A nanobody against a Flavobacterium DUF7674 protein

The target was a DUF7674 domain-containing protein from Flavobacterium, possibly just one domain of it.

Target sequence: METKIKKTITEWLPEALQNSDTNGANDYQMLHAVSDYCLSLLDNAANTDKVTEAFKVVNMLYQEEHAYTRHCIENEFICNLIENSAAIRLKQYLNLMPQPLKEAFIKTLIEL

Starting nanobody: QVQLVESGGGSVQAGGSLRLSCAASGVSFTNVRMGWFRQAPGKQREFVAAILWLVGETYYADSVKGRFTITRDNAKNTMYLQMDSLKPEDTAVYYCNALGESDSGRLLTYWGQGTQVTVSS

Folding the sequences together gives this model.
């Protein structure tokens, strides 16, 4: 059975899955793949729109009234972005993220 | 290695003011975020205030909004917490916390040893 996370990512962010083995992937692995996709794009300013779109899709999931989905996003997507980014890149994320995803990102930065 | 040194704690009567400071010293690092947390006896540590160093944005816990002000001195890698209209409920050990990027590019978290704030009625 396909979860809302897997369905949404597959439908709206197929490019995030191109270089990832998502066969049998759980929700955490799917969100990790989206974060790796964002990380791979940020060295090139031409990719800003693609990163912005990925953030919008993840934000749609984050706005769900489901604690499980929010925890998956915080633990896999947000934490991976923070842990694998240079400090200057974190400023770029803050500029591109929509609310409430941006608030979750800030909360994670504060609580690290 | 980065060291965080808090100062400015002490005892005051309710309605009074204190100013805390936290200076980051040691090996150079790129400051990402600094913040204040507090812990009262028998309670969990709670967030008080933070400043996102890269953008200058400040954030406050609801319990301190309008009474506490966080500021920074970029040249000294120092942040300050001006605490006005203090209440007995503000009594706690206040901890400075920093997130920064080392020369190797790793994000690292640092904690100070804490400074006692006591507010008597």
């Amino acid at each position: 059975m396909e979860t809302k996370i897997k369905k949404t990512i597959t439908e709206w962010l197929p490019e995030a899955l191109q270089n990832s083995d998502t066969n049998g992937a759980n929700d955490y692995q799917m969100l990790h793949a989206v974060s790796d996709y964002c990380l791979s794009l940020l060295d090139n300013a031409a990719n800003t729109d693609k990163v912005t779109e990925a953030f919008k899709v993840v934000n749609m999931l984050y706005q769900e009234e489901h604690a499980y989905t929010r925890h998956c996003i915080e633990n896999e997507f947000i934490c991976n972005l923070i842990e694998n980014s240079a400090a200057i890149r974190l400023k770029q994320y803050l500029n591109l993220m929509p609310q409430p995803l941006k608030e979750a990102f800030i909360k994670t930065l504060i609580e690290l | 290695q980065v060291q965080l040194v808090e100062s400015g704690g002490g005892s005051v009567q309710a309605g009074g003011s204190l100013r805390l400071s936290c200076a980051a010293s040691g090996v150079s690092f790129t400051n990402v975020r600094m913040g204040w947390f507090r812990q009262a006896p028998g309670k969990q540590r709670e967030f008080v205030a933070a400043i996102l160093w890269l953008v200058g944005e400040t954030y406050y816990a609801d319990s301190v909004k309008g009474r506490f002000t966080i500021t920074r001195d970029n040249a000294k890698n120092t942040m300050y917490l001006q605490m006005d209209s203090l209440k007995p409920e503000d009594t706690a050990v206040y901890y400075c916390n920093a997130l920064g990027e080392s020369d190797s590019g790793r994000l690292l978290t640092y904690w100070g040893q804490g400074t006692q704030v006591t507010v008597s009625s």

The site comprised two largely helical stretches of the target, Ile82 to Leu94 and Ile106 to the terminal Leu112. Numbering runs sequentially along each chain, not by an antibody scheme, and substitutions are always the binder's. No binder was made or tested; all structures and outcomes were computed.

1. For binding the target, Arg33Lys with Leu107Thr was predicted to be beneficial. In CDR1, lysine kept arginine's hydrogen bonds to the target's Ile110 and Leu112 backbone but lost the one to Leu109. In CDR3, threonine traded packing against the target's Ile82 for a hydrogen bond to its Ser85 backbone, which may suit that loop better. Both entered the working design.

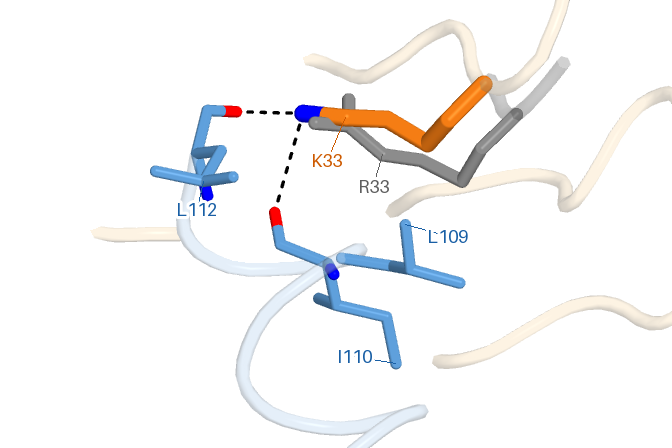
Arg33Lys beside the target's Leu109, Ile110 and Leu112, with the old side chain gray, the new one orange and target residues blue. Only one of the repeated predictions is pictured each time, with dashes for its possible hydrogen bonds; the text counts only contacts that most of the models share.

2. Ala50Leu with Glu101Trp presumably left the binder far inferior to the working design in predicted binding. Ala50 had rested on the target's Ile110, and Glu101 had hydrogen-bonded to its Ala87 backbone. The new complex could not be modelled reliably, so crowding by either larger side chain remained a guess.

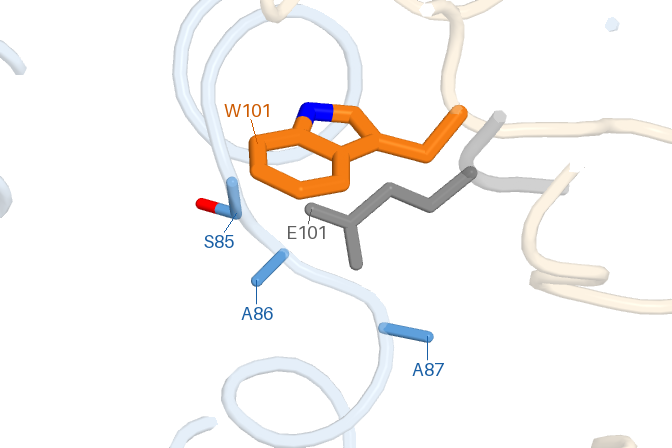
Glu101Trp beside the target's Ser85, Ala86 and Ala87.

3. With Thr30Asn and Leu54Phe, predicted association was on par with the working design. In CDR2, phenylalanine extended leucine's contact with the target's Lys91 to Leu90 and Leu94, while asparagine largely gave up threonine's contact with its Ala87. The effects may have cancelled, and neither substitution was kept.

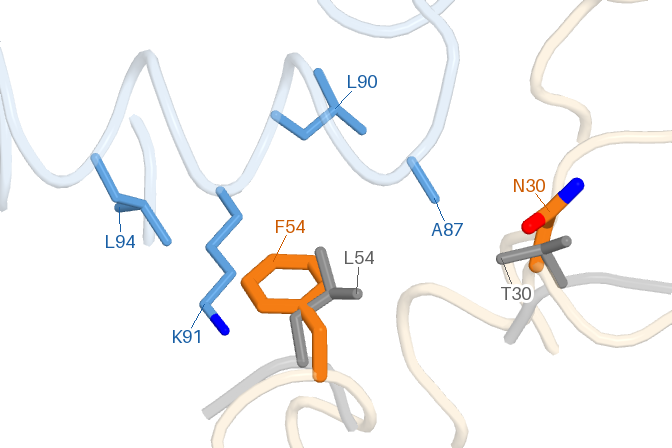
Leu54Phe and Thr30Asn near the target's Ala87, Leu90, Lys91 and Leu94.

4. Carrying Leu54Ile alone, the nanobody was predicted to bind more strongly, and it became the working design. Isoleucine reached the target's Leu90 as well as Lys91, suggesting that its branched shape fitted this helix better. Elsewhere, the binder's Arg106 gained a salt bridge to the target's Glu83.

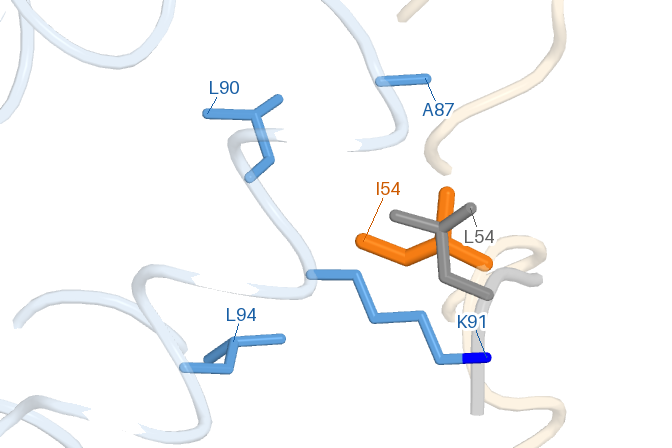
Leu54Ile beside the target's Ala87, Leu90, Lys91 and Leu94.

5. Phe29Gly, Trp53Val and Asp103Ser together raised predicted binding and were carried forward. None of these positions touched the target consistently, before or after. The binder's Ile54 gained the target's Ala87 and its Val55 lost Lys91, but the contacts did not explain the improvement.

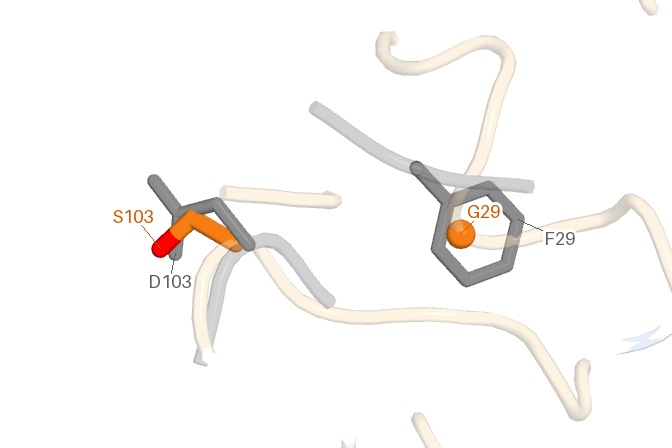
Phe29Gly and Asp103Ser, with no target residue near enough to draw.

6. As far as predicted binding went, Asn31Ile was neutral and was not kept. Asparagine had only grazed the target's Ala87, and isoleucine found no lasting contact, so its hydrophobic surface apparently went unused.

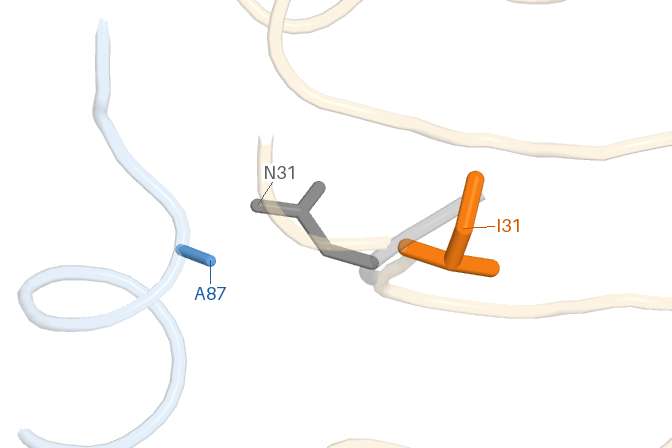
Asn31Ile near the target's Ala87.

7. Leu52Val with Val55Ile made the binder superior in predicted binding, and both joined the working design. Shortening residue 52 loosened its packing on the target's Ile106 and Leu109, while residue 55 went from brushing the target's Leu94 to resting against Ile106. The two CDR2 residues may have shared this hydrophobic surface more comfortably.

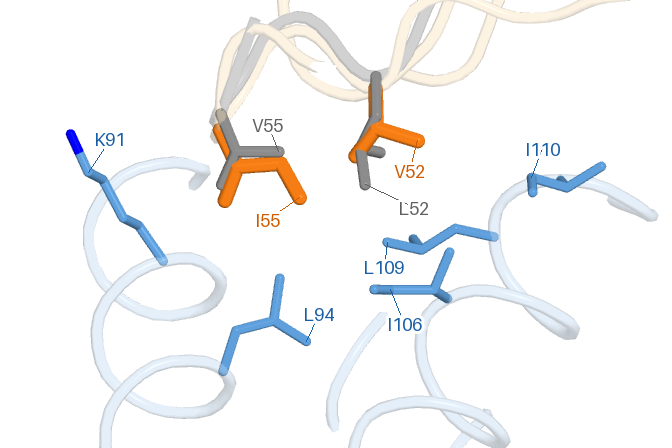
Leu52Val and Val55Ile among the target's Lys91, Leu94, Ile106, Leu109 and Ile110.

8. With Ile54Met, Glu101Trp and Thr107Lys, predicted association was strongly disfavored relative to the working design. Ile54 had spanned the target's Ala87, Leu90, Lys91 and Leu94; methionine held only Leu90. Tryptophan lost the hydrogen bond to the target's Ala87. By now Thr107 bonded to the target's backbone at Ile82, Glu83 and Ser85, and lysine kept only the last bond. Any of these losses could have mattered.

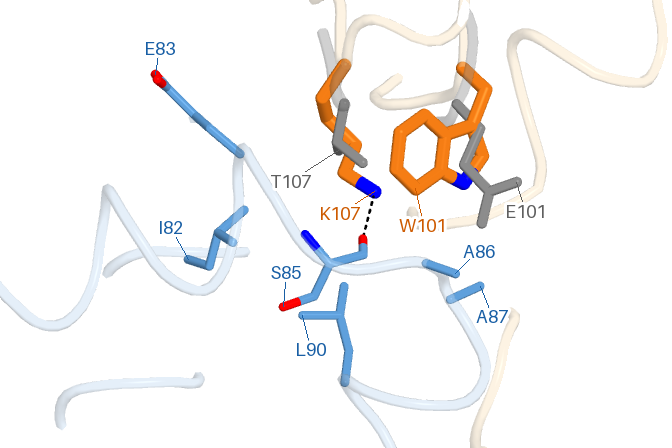
Thr107Lys and Glu101Trp beside the target's Ile82, Glu83, Ser85, Ala86, Ala87 and Leu90.

9. Carrying Lys33Arg and Thr107Ser, the nanobody was predicted to be a weaker binder than the working design. Arginine lacked lysine's hydrogen bond to the target's Ile110. Serine kept only the bond to the target's Ile82 and no longer packed on Ile82 or Glu83, hinting that threonine's methyl group helped seat the hydroxyl.

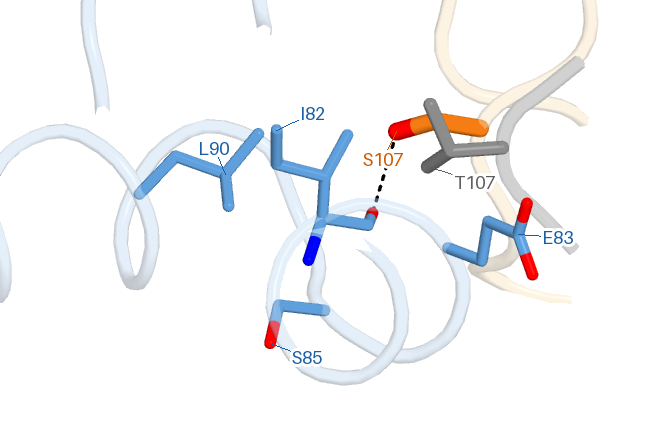
Thr107Ser beside the target's Ile82, Glu83, Ser85 and Leu90.

10. Lys33Gln, Tyr59Arg and Thr109Gln sent predicted binding sharply down. Lys33 had by this stage bonded to the target's backbone at Leu109, Ile110 and Leu112, but Gln33 reached only the first; a positive charge probably suits this helix end better. Arg59 kept tyrosine's packing and added a salt bridge to the target's Glu103, which evidently did not compensate. The binder's residue 109 stayed marginal.

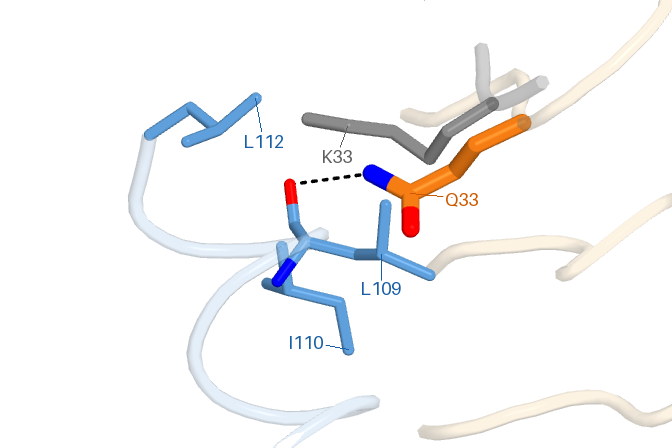
Lys33Gln beside the target's Leu109, Ile110 and Leu112.

11. Ile54Leu, Tyr59His and Glu101Arg were together highly detrimental to predicted binding. Leucine lost the target's Lys91 and Leu94, consistent with design 4. Histidine kept tyrosine's contacts with the target's Ile106 and Ile110. Arginine reversed the charge at 101 and bonded to the target's Ser85 backbone instead of Ala87, perhaps a poorer match for that turn.

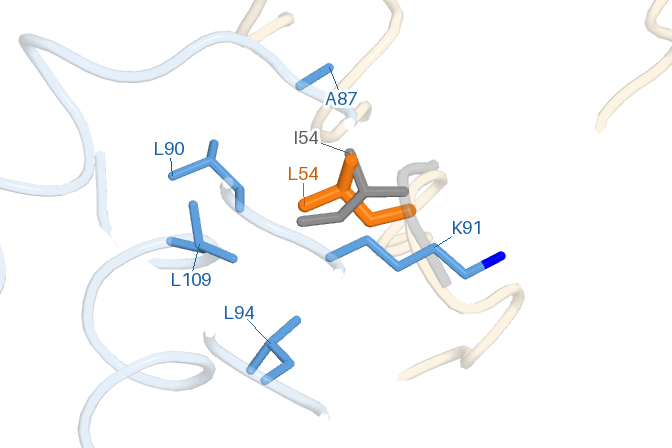
Ile54Leu beside the target's Ala87, Leu90, Lys91, Leu94 and Leu109.

12. Tyr59Leu, Thr107Tyr and Thr109Phe left the binder far inferior to the working design in predicted binding. Leu59 no longer reached the target's Ile106. Tyr107 left the target's Ile82 and Glu83 for Ser85, Ala87 and Leu90, while Phe109 pressed on its Leu112, which threonine had only skimmed. The added bulk may have displaced the binder, whose Val32 lost the target's Ala87 and Leu90.

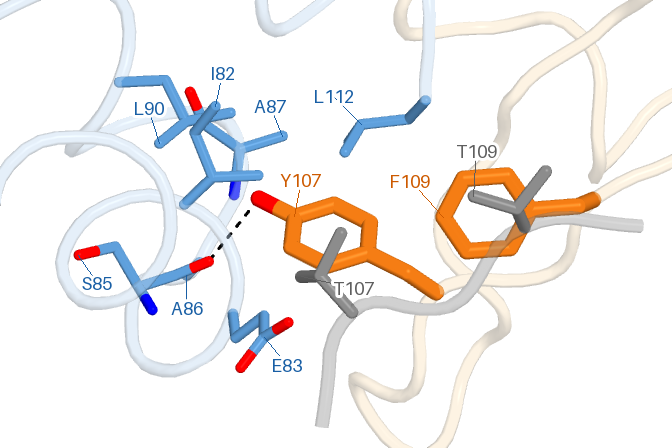
Thr107Tyr and Thr109Phe near the target's Ile82, Glu83, Ser85, Ala86, Ala87, Leu90 and Leu112.

13. With Asn31Ile, tried on the newer working design, predicted association was about unchanged. Isoleucine again lost asparagine's faint contact with the target's Ala87 and gained none, suggesting a peripheral position. It was not adopted.

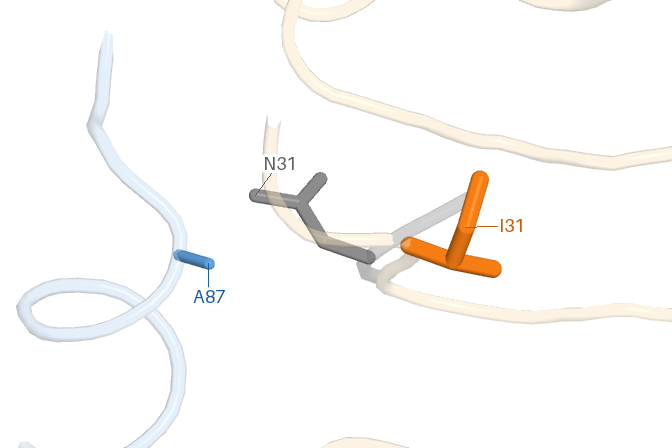
Asn31Ile near the target's Ala87.

14. Carrying Leu99Ala, Glu101Ile and Thr109Glu, the nanobody was predicted to bind much more weakly than the working design. Alanine largely surrendered leucine's packing on the target's Leu112. Isoleucine touched the target's Ala86 and Leu90, but its side chain could not hydrogen-bond to Ala87. Glu109 added little contact and may have been repelled by the target's terminal carboxylate.

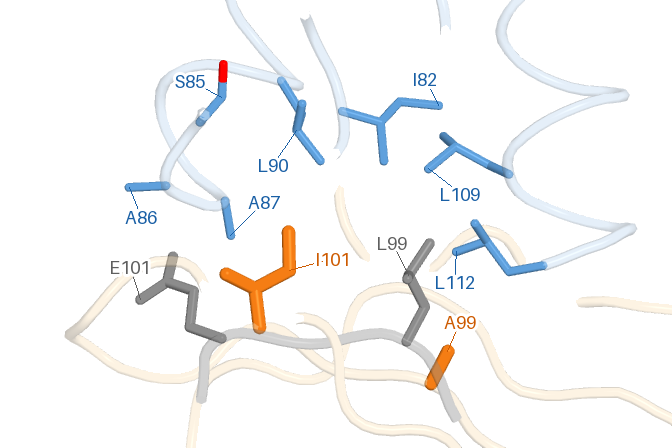
Glu101Ile and Leu99Ala near the target's Ile82, Ser85, Ala86, Ala87, Leu90, Leu109 and Leu112.

15. Ile55Tyr with Tyr59Leu brought predicted binding far down. Tyr55 kept isoleucine's contact with the target's Ile106, added Leu94 and hydrogen-bonded to Lys102. Leu59 again lost the target's Ile106. That loss, shared with design 12, cast suspicion on the leucine, although it was never tried alone.

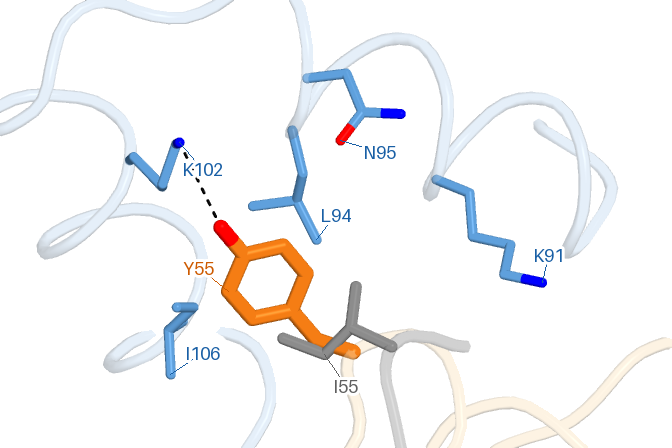
Ile55Tyr among the target's Lys91, Leu94, Asn95, Lys102 and Ile106.

16. For binding the target, Ile54Ser with Leu99Phe was predicted to be very detrimental. Small, polar serine retained only Lys91 of isoleucine's partners on the target. Phenylalanine spread from the target's Leu112 to Ile82 and Leu109, possibly intruding on the binder's Thr107, which stopped packing on Ile82.

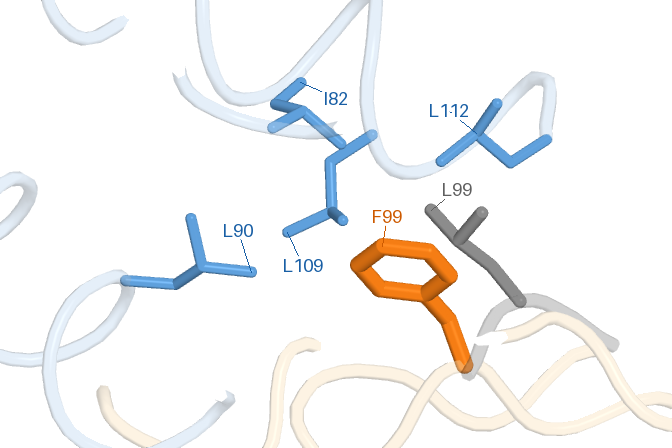
Leu99Phe among the target's Ile82, Leu90, Leu109 and Leu112.

17. Val52Leu with Asn97Asp made the binder inferior to the working design in predicted binding. Leucine restored packing on the target's Ile106 and Leu109, but aspartate lost asparagine's hydrogen bond to its Leu112 backbone. Aspartate's side chain cannot ordinarily donate that bond, and its charge may have disturbed the binder's Lys33, which lost its bonds to the target's Leu109 and Leu112.

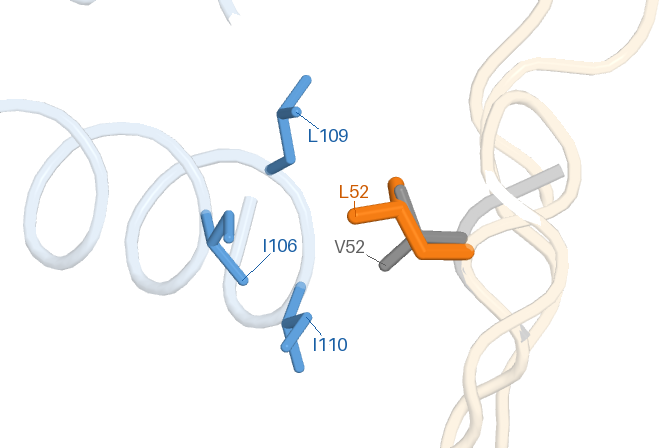
Val52Leu beside the target's Ile106, Leu109 and Ile110.

The best overall was design 7, predicted to bind far better than the start, with a confidently modelled interface. It carried Phe29Gly, Arg33Lys, Leu52Val, Trp53Val, Leu54Ile, Val55Ile, Asp103Ser and Leu107Thr.

Final nanobody: QVQLVESGGGSVQAGGSLRLSCAASGVSGTNVKMGWFRQAPGKQREFVAAIVVIIGETYYADSVKGRFTITRDNAKNTMYLQMDSLKPEDTAVYYCNALGESSSGRTLTYWGQGTQVTVSS

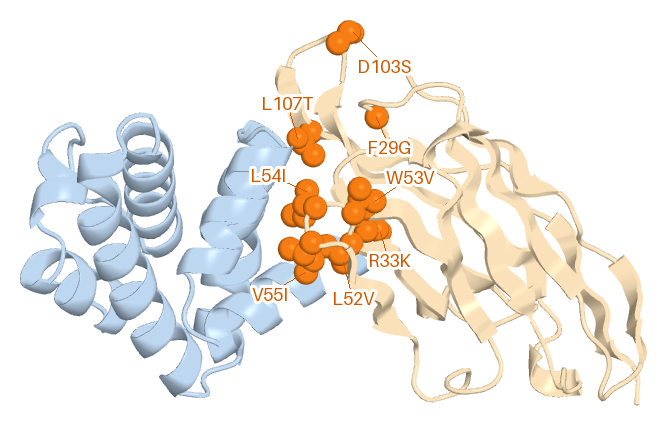
The final complex, with the target pale blue, the binder pale orange and side chains changed from the start as orange spheres.

The predictions favored hydrophobic cover on the target's helices. The binder's Ile54, the only improvement shown in isolation, lay across the target's Ala87, Leu90, Lys91 and Leu94, with Val32 alongside. Binder residues Ile55 and Tyr59 covered the target's Ile106, while Phe47, Ala50 and Tyr59 met its Ile110, and Leu99 its Leu112.

They also favored polar partners for the target's exposed backbone: the binder's Lys33 and Asn97 at the C-terminus, compact Thr107 along the target's Ile82 to Ser85, and Glu101 at its Ala87. The binder's Arg106 paired with the target's Glu83.

The predictions disfavored designs that replaced the binder's Tyr59 or Glu101, shrank Ile54, put bulky residues at 107, or brought acidic groups near the target's C-terminus. Those substitutions all came in combination, so individual blame remained uncertain, but new contacts repeatedly failed to make up for disturbing these anchors.